A nanobody on the helix-and-loop face of a DinB-like protein

The target is a DinB-like domain-containing protein from Actinomycetes. The binder, a nanobody, covers a surface made of two parts. One is helical and rich in charge, with arginines and glutamates close together. The other is a run of loops carrying proline, histidine, phenylalanine, alanine and tryptophan. A good partner therefore has to answer charges on one side and fit against rings and small nonpolar groups on the other. The structures and the outcomes described here were all computed; no binding was measured.

Target sequence: MEPVTPDTKDWTWVLDRPCPECGFVAADVPARDLAGRLLANAASWARVLDGGPGVTRRPAPQVWSPTEYACHVRDVHRVFDERVRLMLEEDVPHFANWDQDETAVQQRYDLQDPVVVGRELTVAASAVAERYAAVPDDAWGRAGIRSNGSEFTVESLGRYHLHDVVHHLHDVSGAMRKDT
Starting binder sequence: QVQLQESGGGLVAAGGSLRLSCAASGNIFSLFAMGWYRQAPGKERELVASISAFYGTYYADSVKGRFTISRDNAKNTVYLAMASLKPEDTAVYYCAASKREFSIRTGLRASTVDYWGQGTQVTVSS

The predicted pose of the binder on its target:
């Protein structure tokens, strides 16, 4: 993810075509696979955060550190867990748009302890994976609307969710390979 | 266990402004949806505004454009800035916290509130 770009707040196009950066193909992700793929991704994030003292270092002033990206991924799991719950419990709930950049600043992602973040990320990923695993077969089509007008089903929201956490793992792997 | 403490209430002339604060004790404030309810004499408690753990907001129609809810997670505090106050805004204002998020069309529902504050009186004189 780019730290400052004109249109970073709307990635819904990824549901319709492959991501050119990380290679994610939403159409290749069956609903039944979401929980397992989210857990596997969380295990990869745990390994990233166990990668030594450089995990808190920004590779450039406007590029998040691995720990800051992990804070974002943790919060993505939390946000999407609640969105799925609402979609299962209410009829066509409306979600507030989530300002990821404001959250990172206000919650001081730059100061968080990678050990704590790793545990929190694992807990959040496990919780939302259990939620997807518990979705009844006839509920994957239940709808929700983000305040910018984007419409999701539980299934498409799950694919959108998975892309985010996969994409950021790609971002962090590229940043760590450029270690100076 | 969370405890909520409201402050900032008082007497104000119509057209005036007040800012309510609600300080939360305990951990994990940043994970809670927060809200302000009010109860006027002889009326049922009603939702005024709510703010998501993820900063989404809801306002009752009667306060839109006049009230602003905000939160400061570093201080474990939620605020209600009230402007253009009217006599019908007179009520006891209650802070509310919930582990559950809400749809922005309906706001934080009272049935999902896990913790309530003690309330602070706001009186708007004509």
């Amino acid at each position: 993810m780019e730290p400052v770009t004109p249109d970073t707040k709307d990635w819904t196009w990824v549901l319709d075509r492959p991501c050119p950066e990380c290679g994610f193909v939403a159409a290749d992700v069956p609903a039944r696979d979401l929980a397992g793929r989210l857990l596997a991704n969380a295990a990869s994030w745990a390994r990233v955060l166990d990668g030594g003292p450089g995990v808190t270092r920004r590779p450039a002033p406007q590029v998040w550190s691995p720990t800051e990206y992990a804070c974002h991924v943790r919060d993505v799991h939390r946000v999407f867990d609640e969105r799925v719950r609402l979609m299962l419990e209410e009829d066509v709930p409306h979600f507030a748009n989530w300002d990821q950049d404001e959250t990172a600043v206000q919650q001081r992602y730059d100061l968080q302890d990678p050990v704590v973040v790793g545990r929190e990320l694992t807990v959040a990923a496990s919780a939302v994976a259990e939620r997807y695993a518990a979705v009844p077969d006839d509920a994957w089509g239940r709808a929700g609307i983000r305040s910018n007008g984007s419409e999701f089903t539980v299934e498409s929201l799950g694919r959108y969710h998975l892309h985010d956490v996969v994409h950021h793992l790609h971002d962090v792997s590229g940043a760590m390979r450029k270690d100076t | 266990q969370v405890q909520l403490q409201e402050s900032g209430g008082g007497l104000v002339a119509a057209g005036g402004s007040l800012r309510l604060s609600c300080a939360a004790s305990g951990n994990i404030f940043s994970l809670f949806a927060m809200g302000w309810y009010r109860q006027a004499p002889g009326k049922e408690r009603e939702l005024v505004a709510s703010i998501s753990a993820f900063y989404g907001t809801y306002y009752a129609d009667s306060v839109k454009g006049r009230f602003t809810i905000s939160r400061d997670n570093a201080k474990n505090t939620v605020y209600l800035a009230m402007a253009s106050l009217k006599p019908e805004d007179t009520a006891v204002y209650y802070c509310a916290a919930s582990k559950r998020e809400f749809s922005i069309r309906t706001g934080l529902r009272a049935s999902t509130v896990d913790y309530w504050g003690q309330g602070t009186q706001v009186t708007v004189s004509s």

Residues are numbered sequentially along each chain, not by an antibody scheme. In the starting model, the binder's first loop placed Leu31 against target Arg78. Its second loop packed Phe54 on Arg78, Val79 and Trp98, and hydrogen-bonded Tyr55 to Gln106. The long third loop did most of the work. Arg100 paired with Glu89 while lying close to Arg85, Glu101 sat on Glu82, and Ser103, Ile104 and Arg105 gathered around Pro93, His94 and Ala96. This design was the first incumbent.

The first round scored Phe102→Glu with Ile104→Leu. Verdict: a large predicted loss, so the incumbent stayed. Phe102 had only grazed target Leu86 and His94, while Ile104 had packed on His94 and Ala96 and shared a backbone-to-backbone hydrogen bond with His94. The variant gave no trustworthy pose, so its own contacts are unknown. One possible reason is that Glu102 set a charge beside nonpolar Leu86.

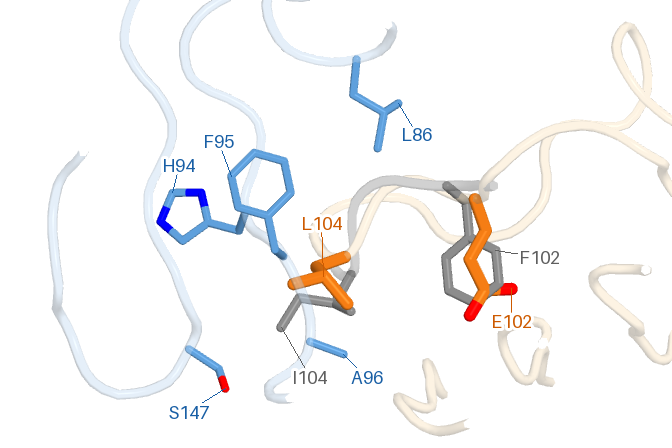
Binder substitutions Phe102→Glu and Ile104→Leu near target Leu86, His94, Phe95, Ala96 and Ser147, with the old side chains gray, the new ones orange and the target's residues blue. Each close-up shows one of several predicted models, with close polar atoms joined by dashes; some don't hold up in repeat predictions, and the text doesn't count them.

The next round joined Glu101→Arg to Ser103→Trp. If the binder took on this pair, its engagement with the target would likely be badly impaired, and the incumbent was kept. Glu101 had packed on Glu82, its backbone hydrogen-bonding to Glu82 and Arg85. Ser103 had rested on Pro93, its side chain bonded to the backbone of His94. No reliable arrangement emerged for the replacements. Tryptophan is far larger than serine, and may not have fitted against Pro93.

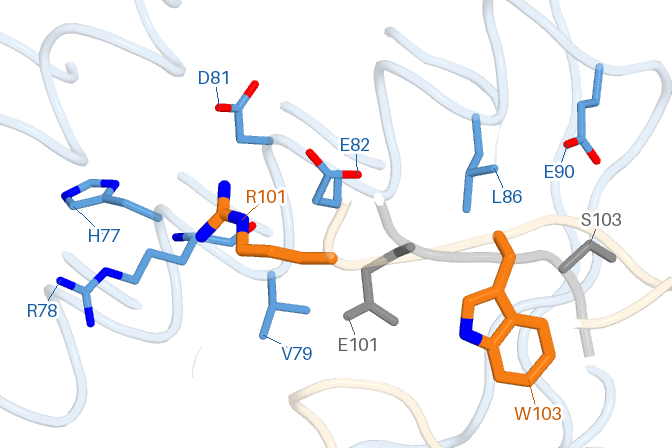
Binder substitutions Glu101→Arg and Ser103→Trp near target His77, Arg78, Val79, Asp81, Glu82, Leu86 and Glu90.

A round of four followed: Phe32→Tyr, Gly56→Lys, Thr57→Pro and Arg105→Lys. In comparison to the incumbent, the binder carrying them showed a large predicted loss of affinity, and it was set aside. Phe32 and Thr57 had made no steady contact, Gly56 had only brushed Ala96, and Arg105 had hydrogen-bonded to His94 and packed on it. Lysine keeps arginine's positive charge, so lost charge does not explain the result. With the pose unresolved, the contacts do not show which change mattered.

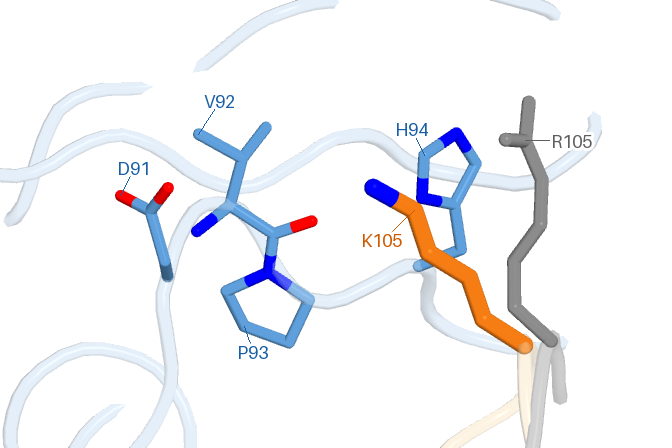
Binder substitution Arg105→Lys near target Asp91, Val92, Pro93 and His94.

Scored next: Leu31→Ile, Gly56→Met, Glu101→His and Ile104→Leu. Verdict: a large predicted loss, with the incumbent unchanged. The old residues had touched Arg78 (Leu31), Ala96 lightly (Gly56), Glu82 and Arg85 (Glu101), and His94 and Ala96 (Ile104). The model could not settle where the new ones went. Methionine brings bulk where glycine had none, which may have crowded the surface near Ala96, but four changes came together and none can be singled out.

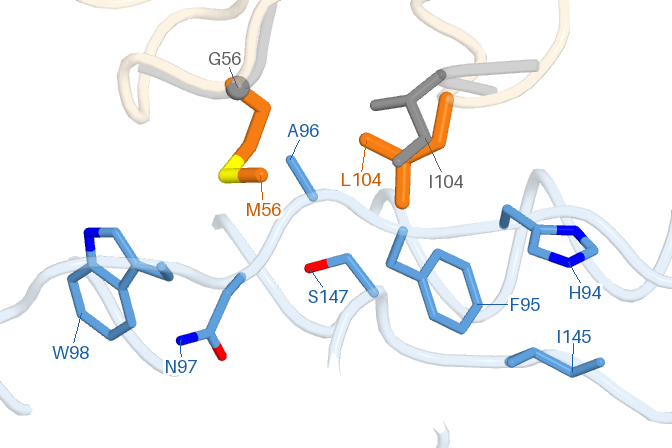
Binder substitutions Gly56→Met and Ile104→Leu near target His94, Phe95, Ala96, Asn97, Trp98, Ile145 and Ser147.

Arg100→Asp was then paired with Phe102→Leu. If the binder took on these substitutions, its engagement with the target would likely be severely impaired; the incumbent held. Arg100 had formed a salt bridge with Glu89 and packed on Arg85, despite the like charge there. Phe102 had made only slight contact with Leu86 and His94. Again no dependable pose resulted. Aspartate reverses the charge at position 100, so it would probably have repelled Glu89 rather than paired with it.

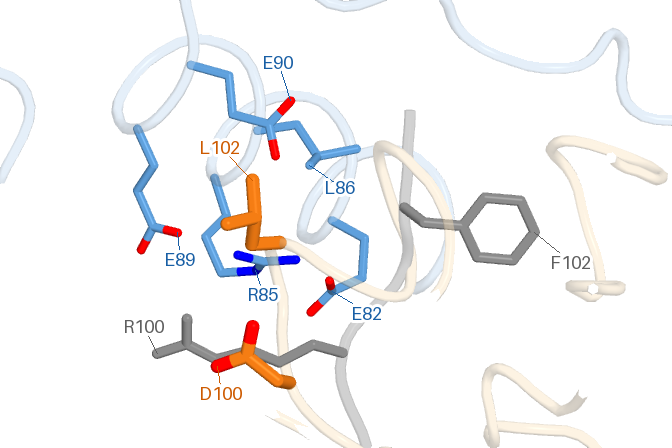
Binder substitutions Arg100→Asp and Phe102→Leu near target Glu82, Arg85, Leu86, Glu89 and Glu90.

The following round tried Gly56→Asp with Arg100→Gln. In comparison to the incumbent, this binder showed a large predicted loss of affinity and was not carried forward. Gly56 had lain lightly against Ala96, and Arg100 had held its salt bridge to Glu89. The replacements had no confident placement. Glutamine is polar but uncharged, so it could not have kept that salt bridge, though Gly56→Asp may have contributed as well.

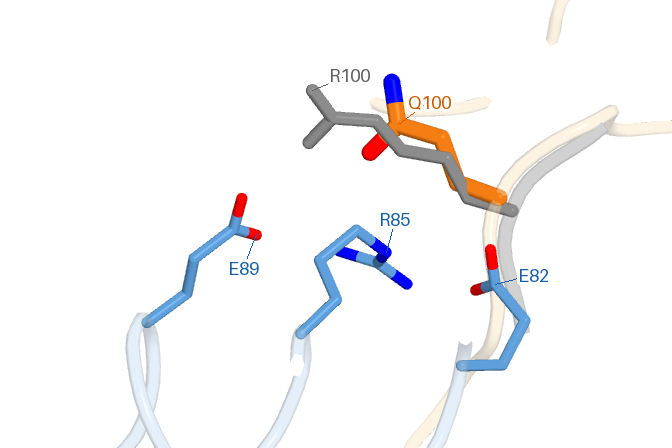
Binder substitution Arg100→Gln near target Glu82, Arg85 and Glu89.

Scored: Arg105→Asn with Thr112→Asp. Verdict: a large predicted gain, and this binder became the incumbent. Asn105 kept both of arginine's contacts with His94, the hydrogen bond and the packing. Position 112 made no steady contact before or after. Elsewhere, Tyr55 lost its hydrogen bond to Gln106. The listed contacts do not explain so large a gain; they show only that a smaller, neutral side chain could still serve His94.

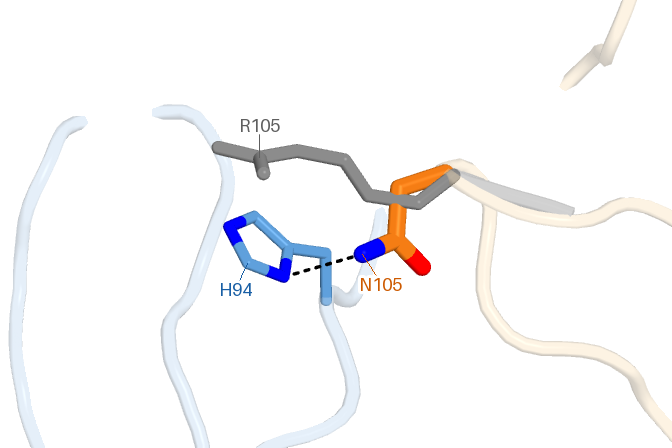
Binder substitution Arg105→Asn near target His94.

Phe54→Ile and Tyr55→Gly came next, in the second loop. If the binder took on this pair, its engagement with the target would likely be enhanced, and the design replaced the incumbent. Phe54 had packed on Arg78 and Val79; Ile54 packed on Trp98 instead. Tyr55 had touched Thr103, Gln106 and Gln107 only faintly, and Gly55 made no steady contact. A nonpolar side chain suits the face of Trp98, but contacts were not plainly added, so the reason for the gain stays open.

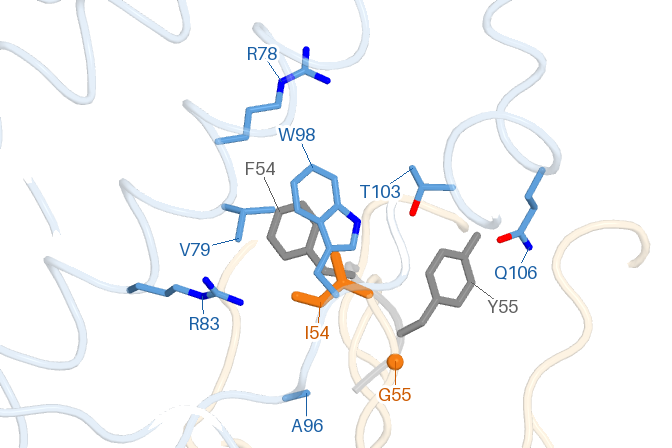
Binder substitutions Phe54→Ile and Tyr55→Gly near target Arg78, Val79, Arg83, Ala96, Trp98, Thr103 and Gln106.

The third loop was changed again with Phe102→Asp and Ser103→Arg. In comparison to the incumbent, the binder carrying them showed a large predicted loss of affinity, and it was dropped. Phe102 had lightly met Leu86 and His94, while Ser103 had packed on Pro93 and bonded to the backbone of His94. The new pose could not be trusted. Arginine's much greater size may have been hard to fit at Pro93, though the charge brought in at 102 could also have hurt.

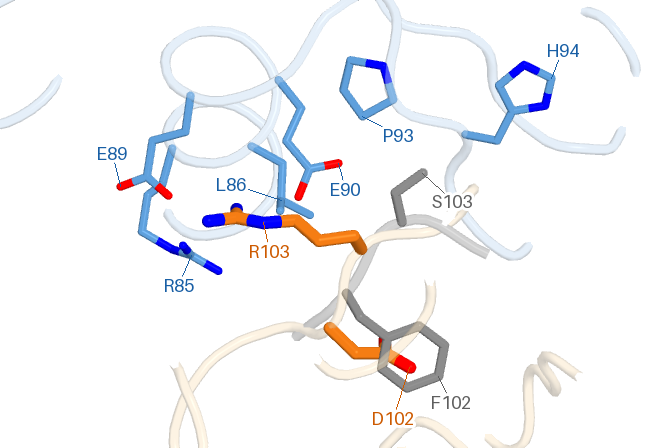
Binder substitutions Phe102→Asp and Ser103→Arg near target Arg85, Leu86, Glu89, Glu90, Pro93 and His94.

Scored: Ile54→Met, Gly55→Pro, Arg100→Tyr and Thr106→Ser. Verdict: a plain predicted loss, so the incumbent remained. Here the pose could be read. Met54 reached Val79 and Ala96 as well as Trp98, and added a backbone-to-backbone hydrogen bond with Asp99. Pro55 grazed Ala96, Asn97 and Asp99, and Ser106 touched Glu90 as lightly as Thr106 had. Arg100, which in the incumbent formed a salt bridge with Glu82, gave way to a tyrosine that only packed on Glu82 and Arg85. Losing that charged pairing may have outweighed the added contacts.

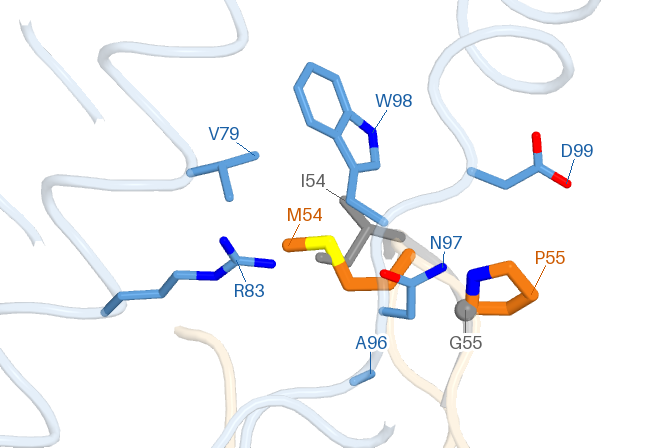
Binder substitutions Ile54→Met and Gly55→Pro near target Val79, Arg83, Ala96, Asn97, Trp98 and Asp99.

Arg100→Glu and Arg109→Asn formed the next pair. If the binder took them on, its engagement with the target would likely be greatly impaired, and the incumbent stood. Arg100 had paired with Glu82, and Arg109 with Glu89 and Glu90. The variant yielded no confident pose. Both substitutions took positive charge away from an acidic stretch of the target, which probably cost attraction there.

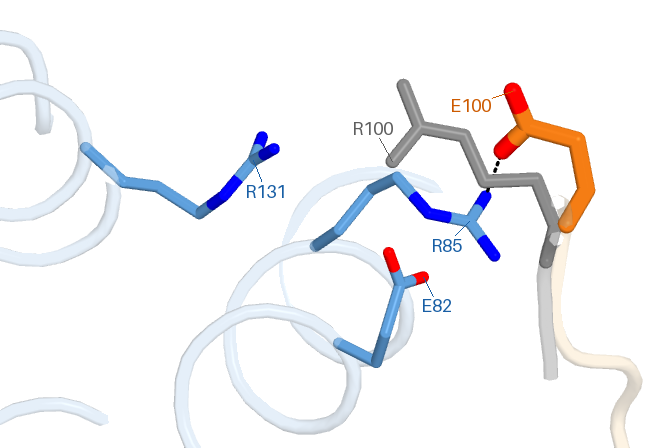
Binder substitution Arg100→Glu near target Glu82, Arg85 and Arg131.

Another round combined Gly56→Lys, Arg100→Val, Glu101→Ser and Asn105→Asp. In comparison to the incumbent, this binder showed a large predicted loss of affinity and went no further. The residues replaced had brushed Ala96 (Gly56), paired with Glu82 (Arg100), bonded through the backbone to Glu82 and Arg85 (Glu101), and packed on His94 (Asn105). What their successors did is unresolved. Valine has no charge to offer Glu82, a likely cost, but not one that can be separated from the rest.

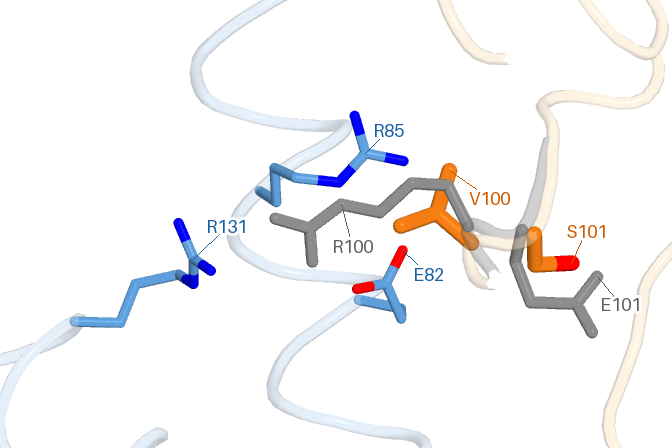
Binder substitutions Arg100→Val and Glu101→Ser near target Glu82, Arg85 and Arg131.

Scored: Ile54→Leu, Gly55→Leu, Gly56→Arg and Glu101→Asp. Verdict: a large predicted loss, and the incumbent was retained. Ile54 had packed on Trp98, Gly55 had made no steady contact, Gly56 had only skimmed Ala96, and Glu101 had sat on Glu82. No placement of the new residues was reliable. Two of the changes were mild, leucine for isoleucine and aspartate for glutamate. The bulk added at the two glycines is a more likely source of trouble, though unproven.

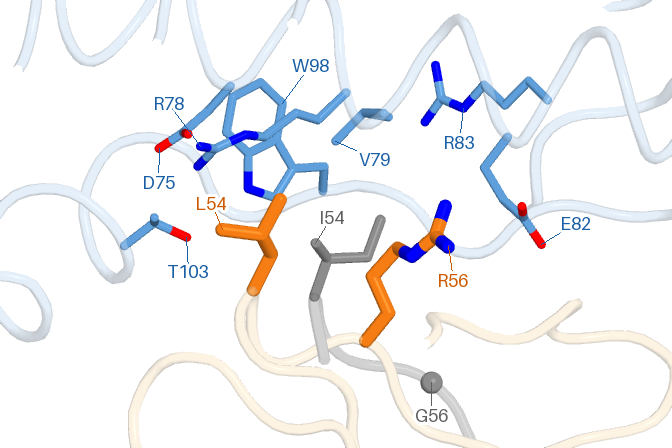
Binder substitutions Ile54→Leu and Gly56→Arg near target Asp75, Arg78, Val79, Glu82, Arg83, Trp98 and Thr103.

Asn105→Ser was next tried with Asp112→Trp. If the binder took on this pair, its engagement with the target would likely be impaired, by a plain margin, and the incumbent stayed. Ser105 still packed on His94, as Asn105 had. Asp112 had lain near Arg85, while Trp112 packed on Leu86. Arg100 gained a salt bridge with Glu89 as Arg109 lost its own. Trading an acid near Arg85 for a neutral ring may have cost some attraction.

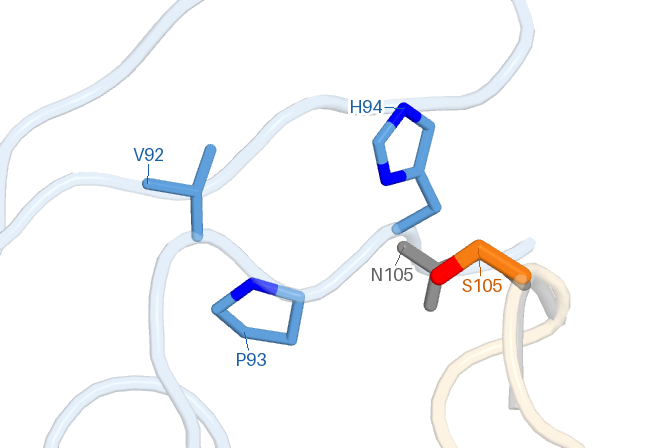
Binder substitution Asn105→Ser near target Val92, Pro93 and His94.

The next round brought Ile54→Phe, Gly55→Tyr, Arg109→Pro and Asp112→Arg. In comparison to the incumbent, the binder carrying them showed a large predicted loss of affinity and was rejected. The first two restored the starting residues in place of Ile54, which had packed on Trp98, and the contact-free Gly55. Arg109 had paired with Glu89 and Glu90, and Asp112 had sat near Arg85. The pose was not credible. Arg112 would have put like charge near Arg85, one plausible cause among several.

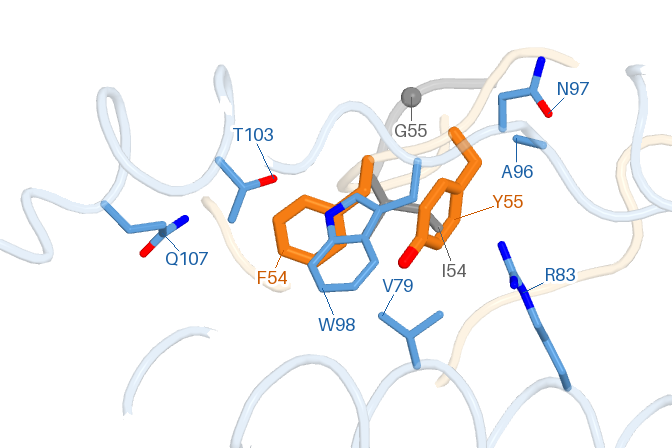
Binder substitutions Ile54→Phe and Gly55→Tyr near target Val79, Arg83, Ala96, Asn97, Trp98, Thr103 and Gln107.

Scored: Leu31→Glu, Arg100→His, Ile104→Glu and Ala110→Ser. Verdict: a plain predicted gain, making this binder the incumbent. Leu31 had barely met Arg78; Glu31 formed a salt bridge with it, a natural match of opposite charges. His100 gave up arginine's salt bridge but hydrogen-bonded to Glu82 and Arg85 and packed on both. Glu104 kept the backbone pairing with His94 and the packing on Ala96, while losing contact with Phe95. Position 110 touched nothing steadily. Nearby, Asn105 gained hydrogen bonds to the backbone of Val92 and His94, and Ser103 exchanged its bond to the His94 backbone for one to Glu90. The gain belongs to the set, not to any one member.

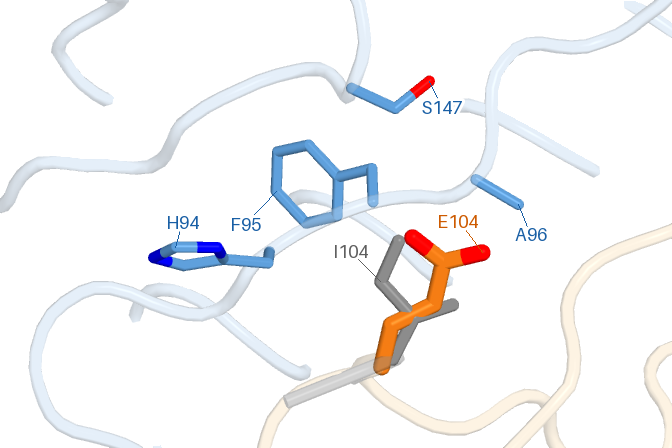
Binder substitution Ile104→Glu near target His94, Phe95, Ala96 and Ser147.

That last binder was the best overall, with a large predicted improvement over the start and a confidently modelled interface. In it, Ile54 packed on Val79 and Trp98, Thr106 hydrogen-bonded to Glu90, and Asp112 formed a salt bridge with Arg85.

Final binder sequence: QVQLQESGGGLVAAGGSLRLSCAASGNIFSEFAMGWYRQAPGKERELVASISAIGGTYYADSVKGRFTISRDNAKNTVYLAMASLKPEDTAVYYCAASKHEFSENTGLRSSDVDYWGQGTQVTVSS

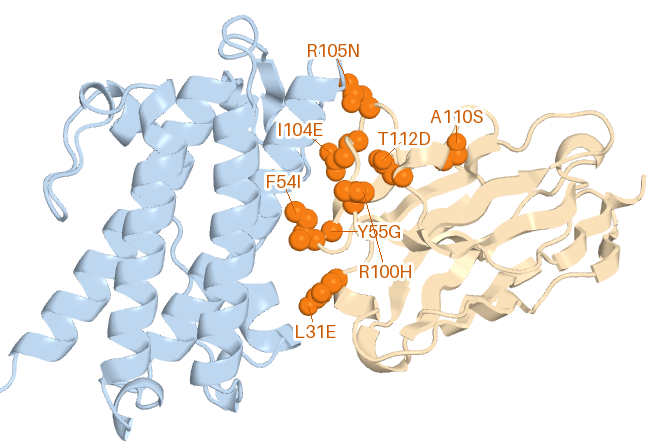
The whole final complex, with the target pale blue, the binder pale orange and the side chains that differ from the start shown as orange spheres.

What the predictions favor for this target is charge matched residue by residue, with compact side chains around the loops. Every round changed at least two residues, so each lesson about a single position is tentative. Position 31 suits an acid facing Arg78. Position 100 wants a side chain with a polar link to Glu82: arginine and histidine served, while aspartate, glutamate, glutamine, valine and tyrosine all appeared in losing sets. Arginine at 109 answers Glu89 and Glu90, and an acid at 112 answers Arg85. Glu101 is best left alone, since arginine, histidine, serine and aspartate all came with losses.

Around the loops, position 54 calls for a nonpolar side chain against Val79 and Trp98, with isoleucine the best seen. Glycine is favored at 55 and 56, and every larger residue tried at 56 came with a large loss. Phe102 and small Ser103 also resisted replacement. Asn105 suits His94, and position 104 accepted glutamate while its backbone held His94. The things to avoid are acids at 100, bulk at 56 or 103, and positive charge at 112.